A binder for this site on an AcrR-family DNA-binding transcriptional regulator from Tindallia faces two kinds of chemistry at once. Aromatic and aliphatic side chains lie beside a surface crowded with carboxylates, and a single small fold has to cover both while paying the cost of stripping water from charged groups. The binder here is a helical minibinder of 77 residues. All structures and outcomes below are computed predictions, not assay results.

Target sequence: MDAVAQEAEISKGGLLHYFKSKEALVKAMVEYTSESYREGVEQRVAHEELEKGMWTRSLIAETFEQAYDEEELNASFLMAVAMKPELLEPIKNAYKHWQQKIEKDGLDPIEASILRLAIDGLWMNKLMGLYQFDESLLHHVYERMIQKTMMMKPAIEEKKEEETKDE

Starting binder sequence: SAEEENNRQVEALMAAAREMLAQPDSKQQFFVVAYLVKRIKLALRGRKVTPEQRAEFESLKARLKAKRRRIYDMLMQ

Each step makes a mutation in the incumbent, the best design so far, and is judged against it. A mutation is carried forward only where the text says so.

## Step 1: R68E

Binder R68, on helix 3, forms salt bridges with target E70 and E72 and hydrogen bonds to the backbone of target D69. From what the model says, R68E likely diminishes binding severely. Those contacts vanish, and the new carboxylate sits close to the same glutamates, so attraction has probably turned into repulsion.

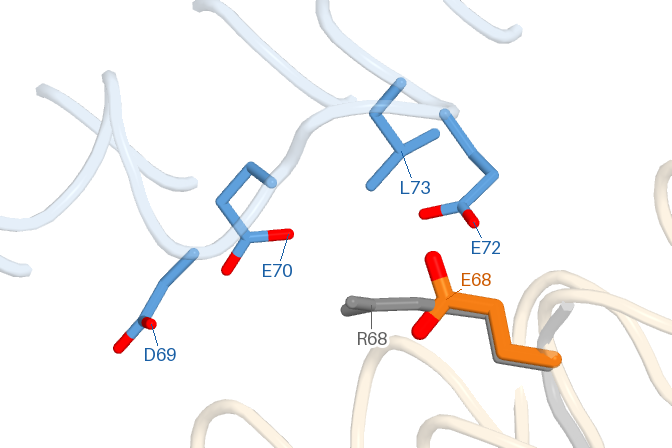
R68E near target D69, E70, E72 and L73, with the old side chain in gray, the new one in orange and target residues in blue. Only one of the repeated predictions is pictured each time, with dashes for its possible hydrogen bonds; a bond that most other predictions lack is treated as absent in the text.

## Step 2: A16I

Binder A16, on helix 1, has no lasting contact with the target. The sequence containing A16I is predicted to bind more loosely. Isoleucine does reach target V4, so the contacts leave the loss unexplained.

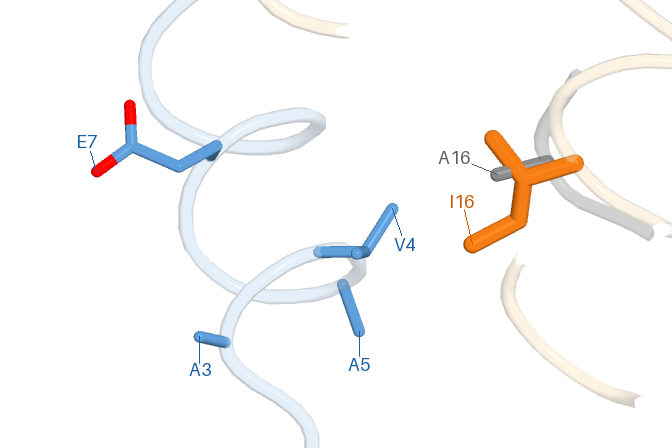
A16I with target A3, V4, A5 and E7.

## Step 3: F30D

Binder F30, on helix 2, rests its ring against target M29 and L73. Bottom line on F30D: much poorer predicted binding. The model can no longer place the binder reliably on the target. The likely cause is that a short, charged side chain cannot fill a nonpolar space and is costly to bury there.

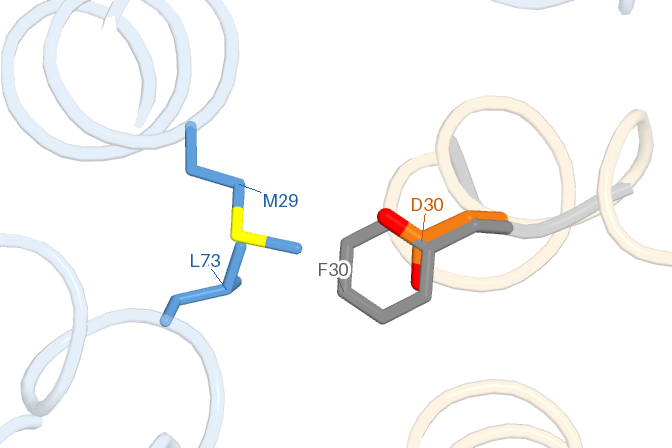
F30D, overlaid on the earlier design's pose, with target M29 and L73.

## Step 4: V32P

Binder V32, on helix 2, only grazes target A8. With V32P, predicted affinity for the target increases. Proline settles against target G13, and binder F30 gains a contact with target E72. Proline often disrupts helices but is better tolerated near their beginnings, and here its ring may adjust the local backbone for a closer fit. V32P is carried forward in the new incumbent.

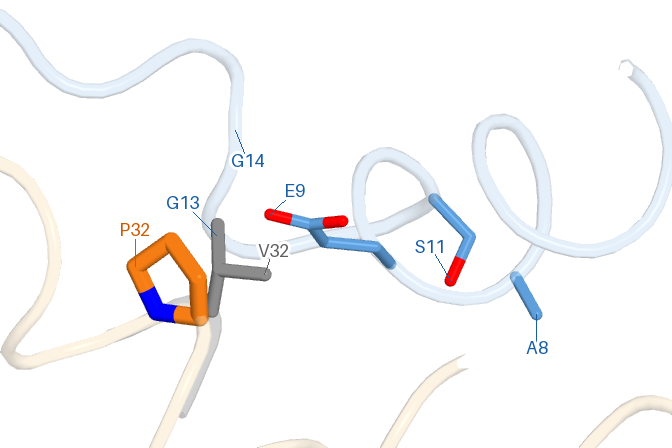
V32P with target A8, E9, S11, G13 and G14.

## Step 5: R45L

Binder R45, on helix 2, pairs with target E62 and E65 and hydrogen bonds to target Q43 and the G40 backbone. It also lies against the like-charged target R44. According to the prediction, R45L makes the binder worse at holding the target.

Leucine touches target Q43 and R44 but makes none of the polar bonds. Nearby lysines change partners: binder K38 gives up its bonds to target S36 and E62 for target E39, while binder K41 picks up E62. Removing the repulsion apparently does not repay the lost polar network.

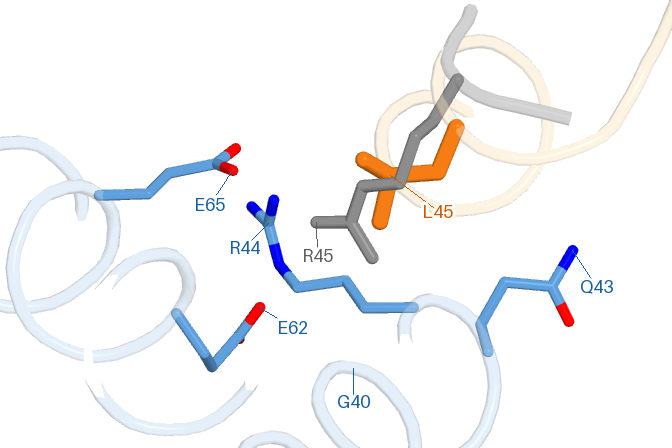
R45L with target G40, Q43, R44, E62 and E65.

## Step 6: G46D

Binder G46, on helix 2, makes only glancing contact with target Q43 and H47. Once G46D is in the sequence, affinity is expected to be about unchanged. Aspartate hydrogen bonds to H47, and binder R45 comes to lean on Q43. The new bond may be worth little more than the bonds to water that it replaces. The incumbent keeps its glycine.

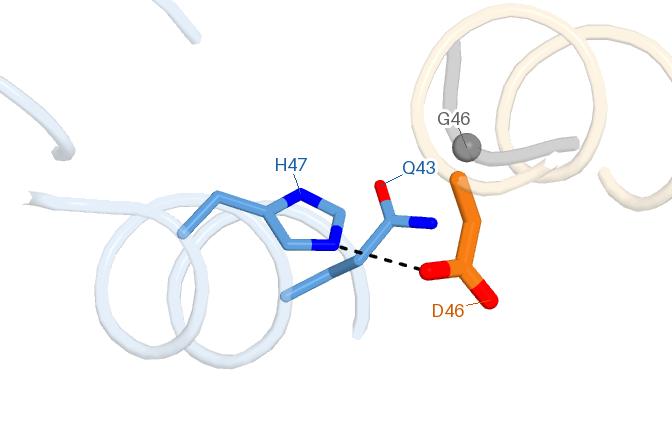
G46D with target Q43 and H47.

## Step 7: A17S

Binder A17, on helix 1, does not engage the target in any consistent way. From what the model says, A17S likely has no real effect on binding. Serine finds no partner on the target either, and so small a change away from the interface seems easy to accommodate.

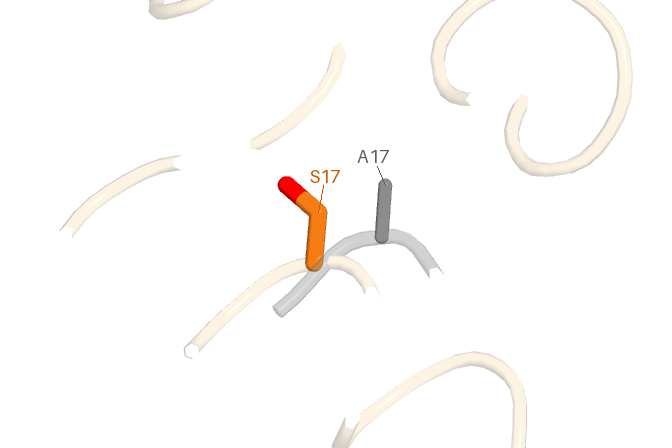
A17S, with no target residue near enough to be drawn.

## Step 8: R39I

Binder R39, on helix 2, forms a salt bridge with target E39. The sequence containing R39I is modelled as binding far more loosely. Isoleucine has no stable hold on the target. Binder K38 turns toward target E39, abandoning its bonds to target S36 and E62. This suggests that a neighboring lysine cannot make up for the arginine's missing charge.

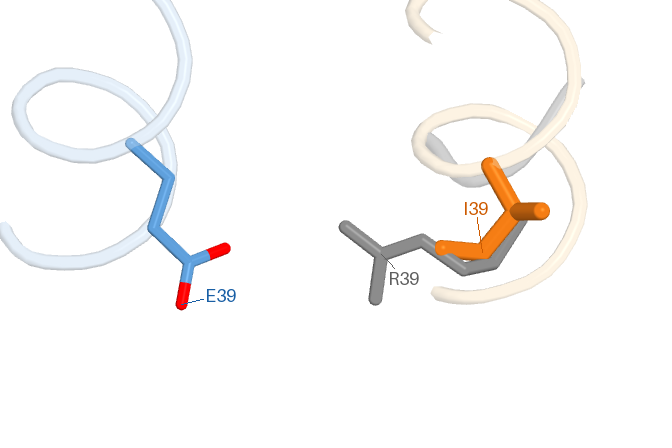
R39I with target E39.

## Step 9: A16F

This mutation puts an aromatic ring at binder A16, the helix 1 alanine that stays clear of the target. Bottom line on A16F: poorer computed binding. The ring makes no persistent contact, and binder K41 and K65 both lose their packing against target D69. Since isoleucine also fares worse here, extra bulk may disturb how the binder's helices sit together or against the target.

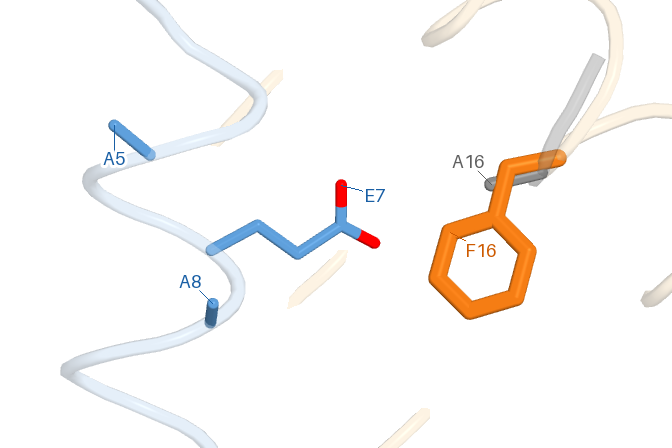
A16F with target A5, E7 and A8.

## Step 10: A12L

Binder A12 lies a turn earlier on helix 1 and likewise lacks a regular target partner. With A12L, affinity will probably decrease, according to the model. Leucine gains no steady contact, and nothing in the interface contacts accounts for the drop.

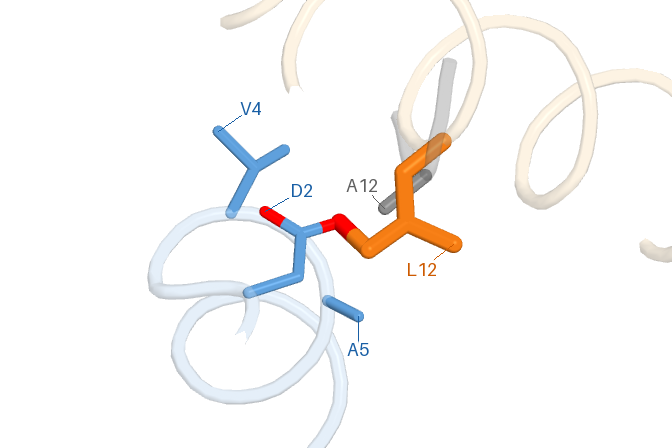
A12L with target D2, V4 and A5.

## Step 11: R69K

Binder R69, on helix 3, lies against target E72. According to the prediction, R69K makes the binder no better or worse at holding the target. Lysine only brushes E72 but keeps a positive charge nearby, so the arginine's closer fit appears dispensable. The incumbent retains R69.

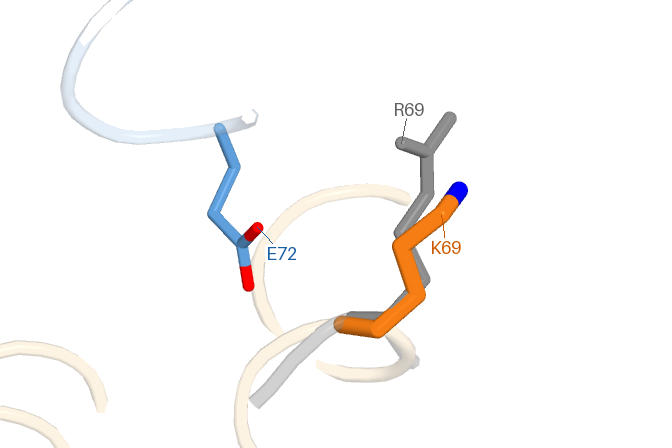
R69K with target E72.

## Step 12: F31L

In the incumbent, binder F31 on helix 2 nestles among target L16, L25, A28, M29 and Y32. Once F31L is in the sequence, predicted affinity is higher.

Leucine keeps target A28, M29 and Y32 and exchanges L16 and L25 for H17 and F19. Binder P32 and Y35 now reach target L15, and binder A34 reaches target L73, although binder K65 loses its packing on target D69. A smaller side chain that is still hydrophobic plausibly lets this stretch of the helix seat more closely. F31L joins V32P in the incumbent.

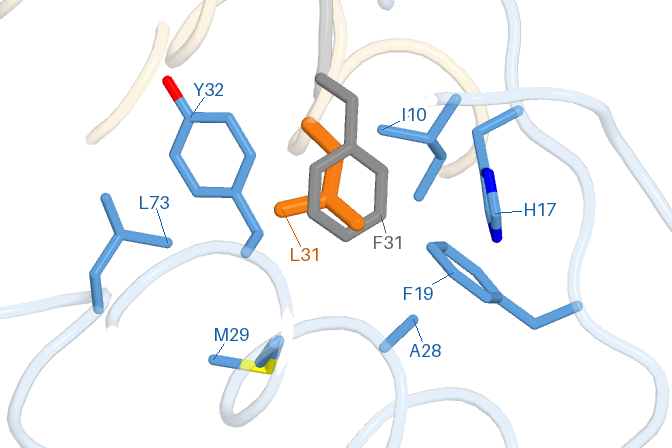
F31L with target I10, H17, F19, A28, M29, Y32 and L73.

## Step 13: R39M

Binder R39 still pairs with target E39, and this mutation substitutes a long, unbranched, neutral side chain. From what the model says, R39M likely diminishes binding greatly. Methionine scarcely meets E39. Unlike isoleucine it suits a helix well, so the large loss with both points to the missing charge more than to shape.

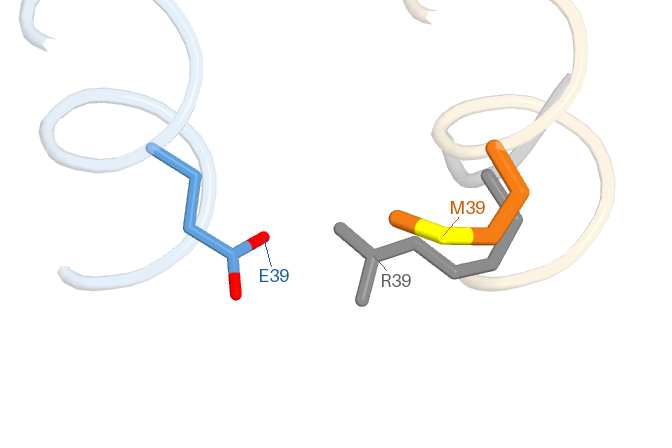
R39M with target E39.

## Step 14: F30Y

The ring of binder F30 now contacts target M29, E72 and L73. The sequence containing F30Y is predicted to bind much more loosely. Tyrosine keeps M29 and L73 but not E72, and binder A34 parts from target L73. These changes look modest for such a large effect. Taken with F30D, they suggest that this nonpolar patch has little tolerance for a polar group, even a hydroxyl.

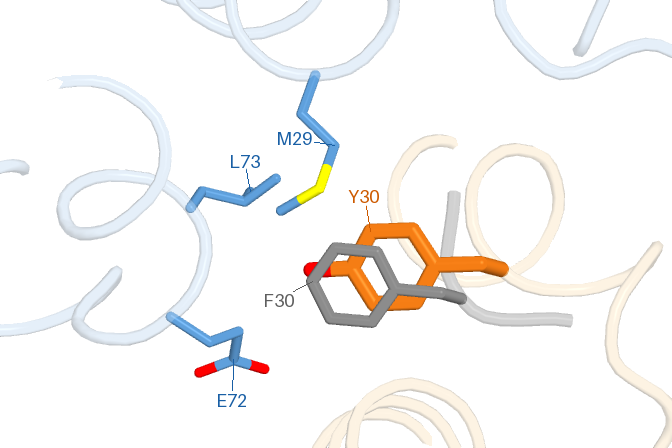
F30Y with target M29 and L73.

## Step 15: L42T

Binder L42, on helix 2, presses against target Q43 and hydrogen bonds to it through the backbone. Bottom line on L42T: poorer predicted binding. Threonine still touches Q43, but the hydrogen bond is gone. So are the salt bridge from binder R39 to target E39 and the packing of binder Y35 on target L15 and of binder K38 on target S36. A shorter, beta-branched residue probably supports this face of the helix less well.

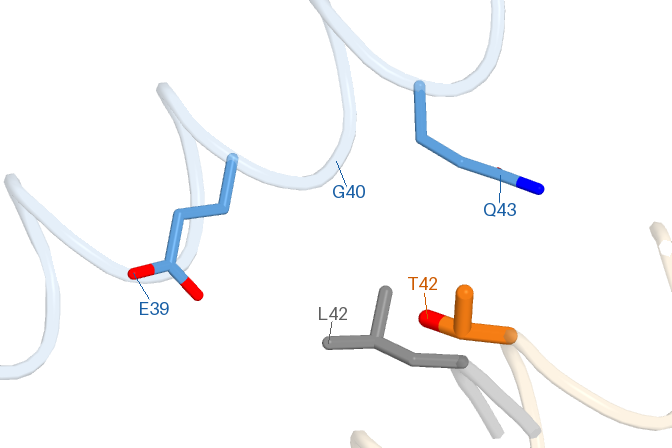
L42T with target E39, G40 and Q43.

## Step 16: L42H

Here a polar ring replaces the same binder leucine beside target Q43. With L42H, modelled affinity decreases sharply. Histidine contacts target E39 and Q43 and keeps the backbone hydrogen bond, but the binder shifts on the target. Binder A34, Y35 and R39 lose target L73, L15 and E39, respectively. Both replacements cost contacts well along the helix, which suggests that leucine helps to set its position.

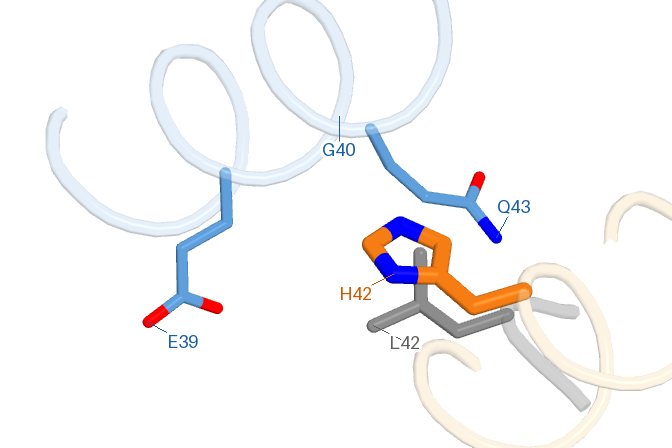
L42H with target E39, G40 and Q43.

## Step 17: G46Y

Binder G46, having no side chain, hardly reaches target Q43 and H47. According to the prediction, G46Y makes the binder better at holding the target. Tyrosine lies against both residues and hydrogen bonds to the backbone of target R44.

In exchange, binder K38 stops packing on target S36, and binder L42 and R45 lose their hydrogen bonds to target Q43 and G40, respectively. Aspartate also added a hydrogen bond here, to no benefit, so the surface covered by the ring is the likelier source of the gain. G46Y is carried forward.

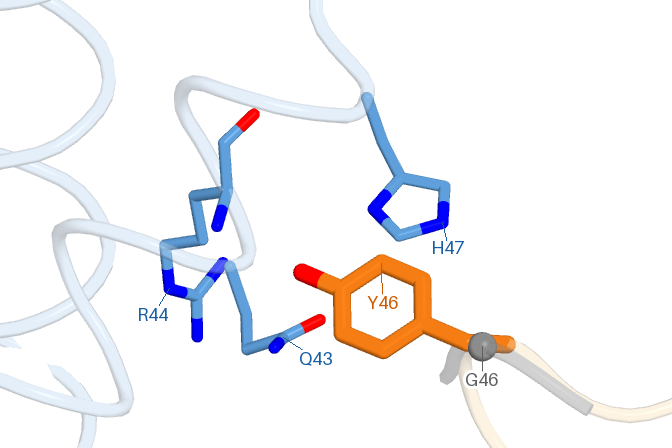
G46Y with target Q43, R44 and H47.

## Step 18: R68Y

Binder R68, on helix 3, still bridges to target E70 and E72 and bonds to the backbone of target D69. Once R68Y is in the sequence, affinity is expected to be lower. Tyrosine merely rests on E72. Binder K65 takes over the bond to the D69 backbone, while binder F30 loses target L73. The penalty is milder than that of R68E, as would be expected if removing the positive charge costs less than reversing it.

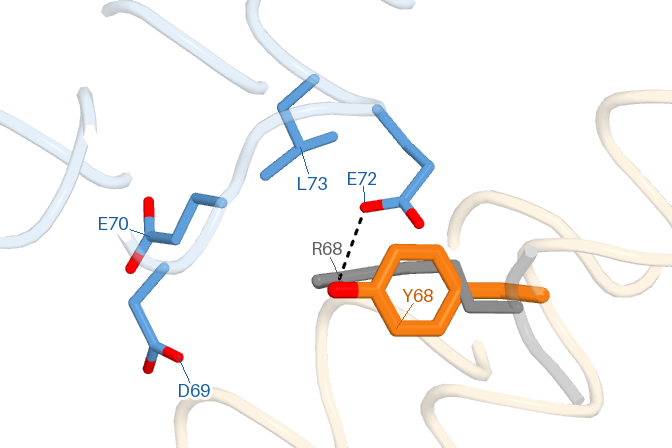
R68Y with target D69, E70, E72 and L73.

## The resulting design

The best design overall is F31L+V32P+G46Y. It is predicted to bind far better than the starting sequence, and its interface is modelled with confidence.

Final binder sequence: SAEEENNRQVEALMAAAREMLAQPDSKQQFLPVAYLVKRIKLALRYRKVTPEQRAEFESLKARLKAKRRRIYDMLMQ

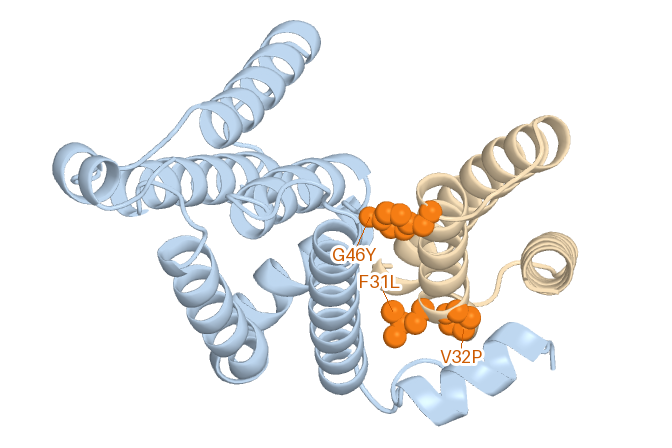
The whole final complex, with the target in pale blue, the binder in pale orange and the side chains changed by F31L+V32P+G46Y as orange spheres.

## What the target wants from a binder

The predictions favor an interface carried by binder helix 2 and supported by helix 3. At its nonpolar end they favor phenylalanine at binder position 30, against target M29 and L73, leucine at 31, against target A28, M29 and Y32, and proline at 32. Binder A34, Y35, Y72, L75 and M76 add packing in the final model, but no mutation tests them.

Facing the acidic surface, the predictions favor positive charge: binder R39 for target E39, binder R45 for target E65, and binder R68 for target E70 and E72. The untested binder lysines K38, K41 and K65 also form salt bridges, and position 69 accepts arginine or lysine. Near target Q43 and H47, the preferred binder residues are leucine at 42 and tyrosine at 46.

The predictions argue against polar groups at binder positions 30 and 42, removing the charge at 39, 45 or 68, reversing it at 68, and bulky replacements for the helix 1 alanines at 12 and 16.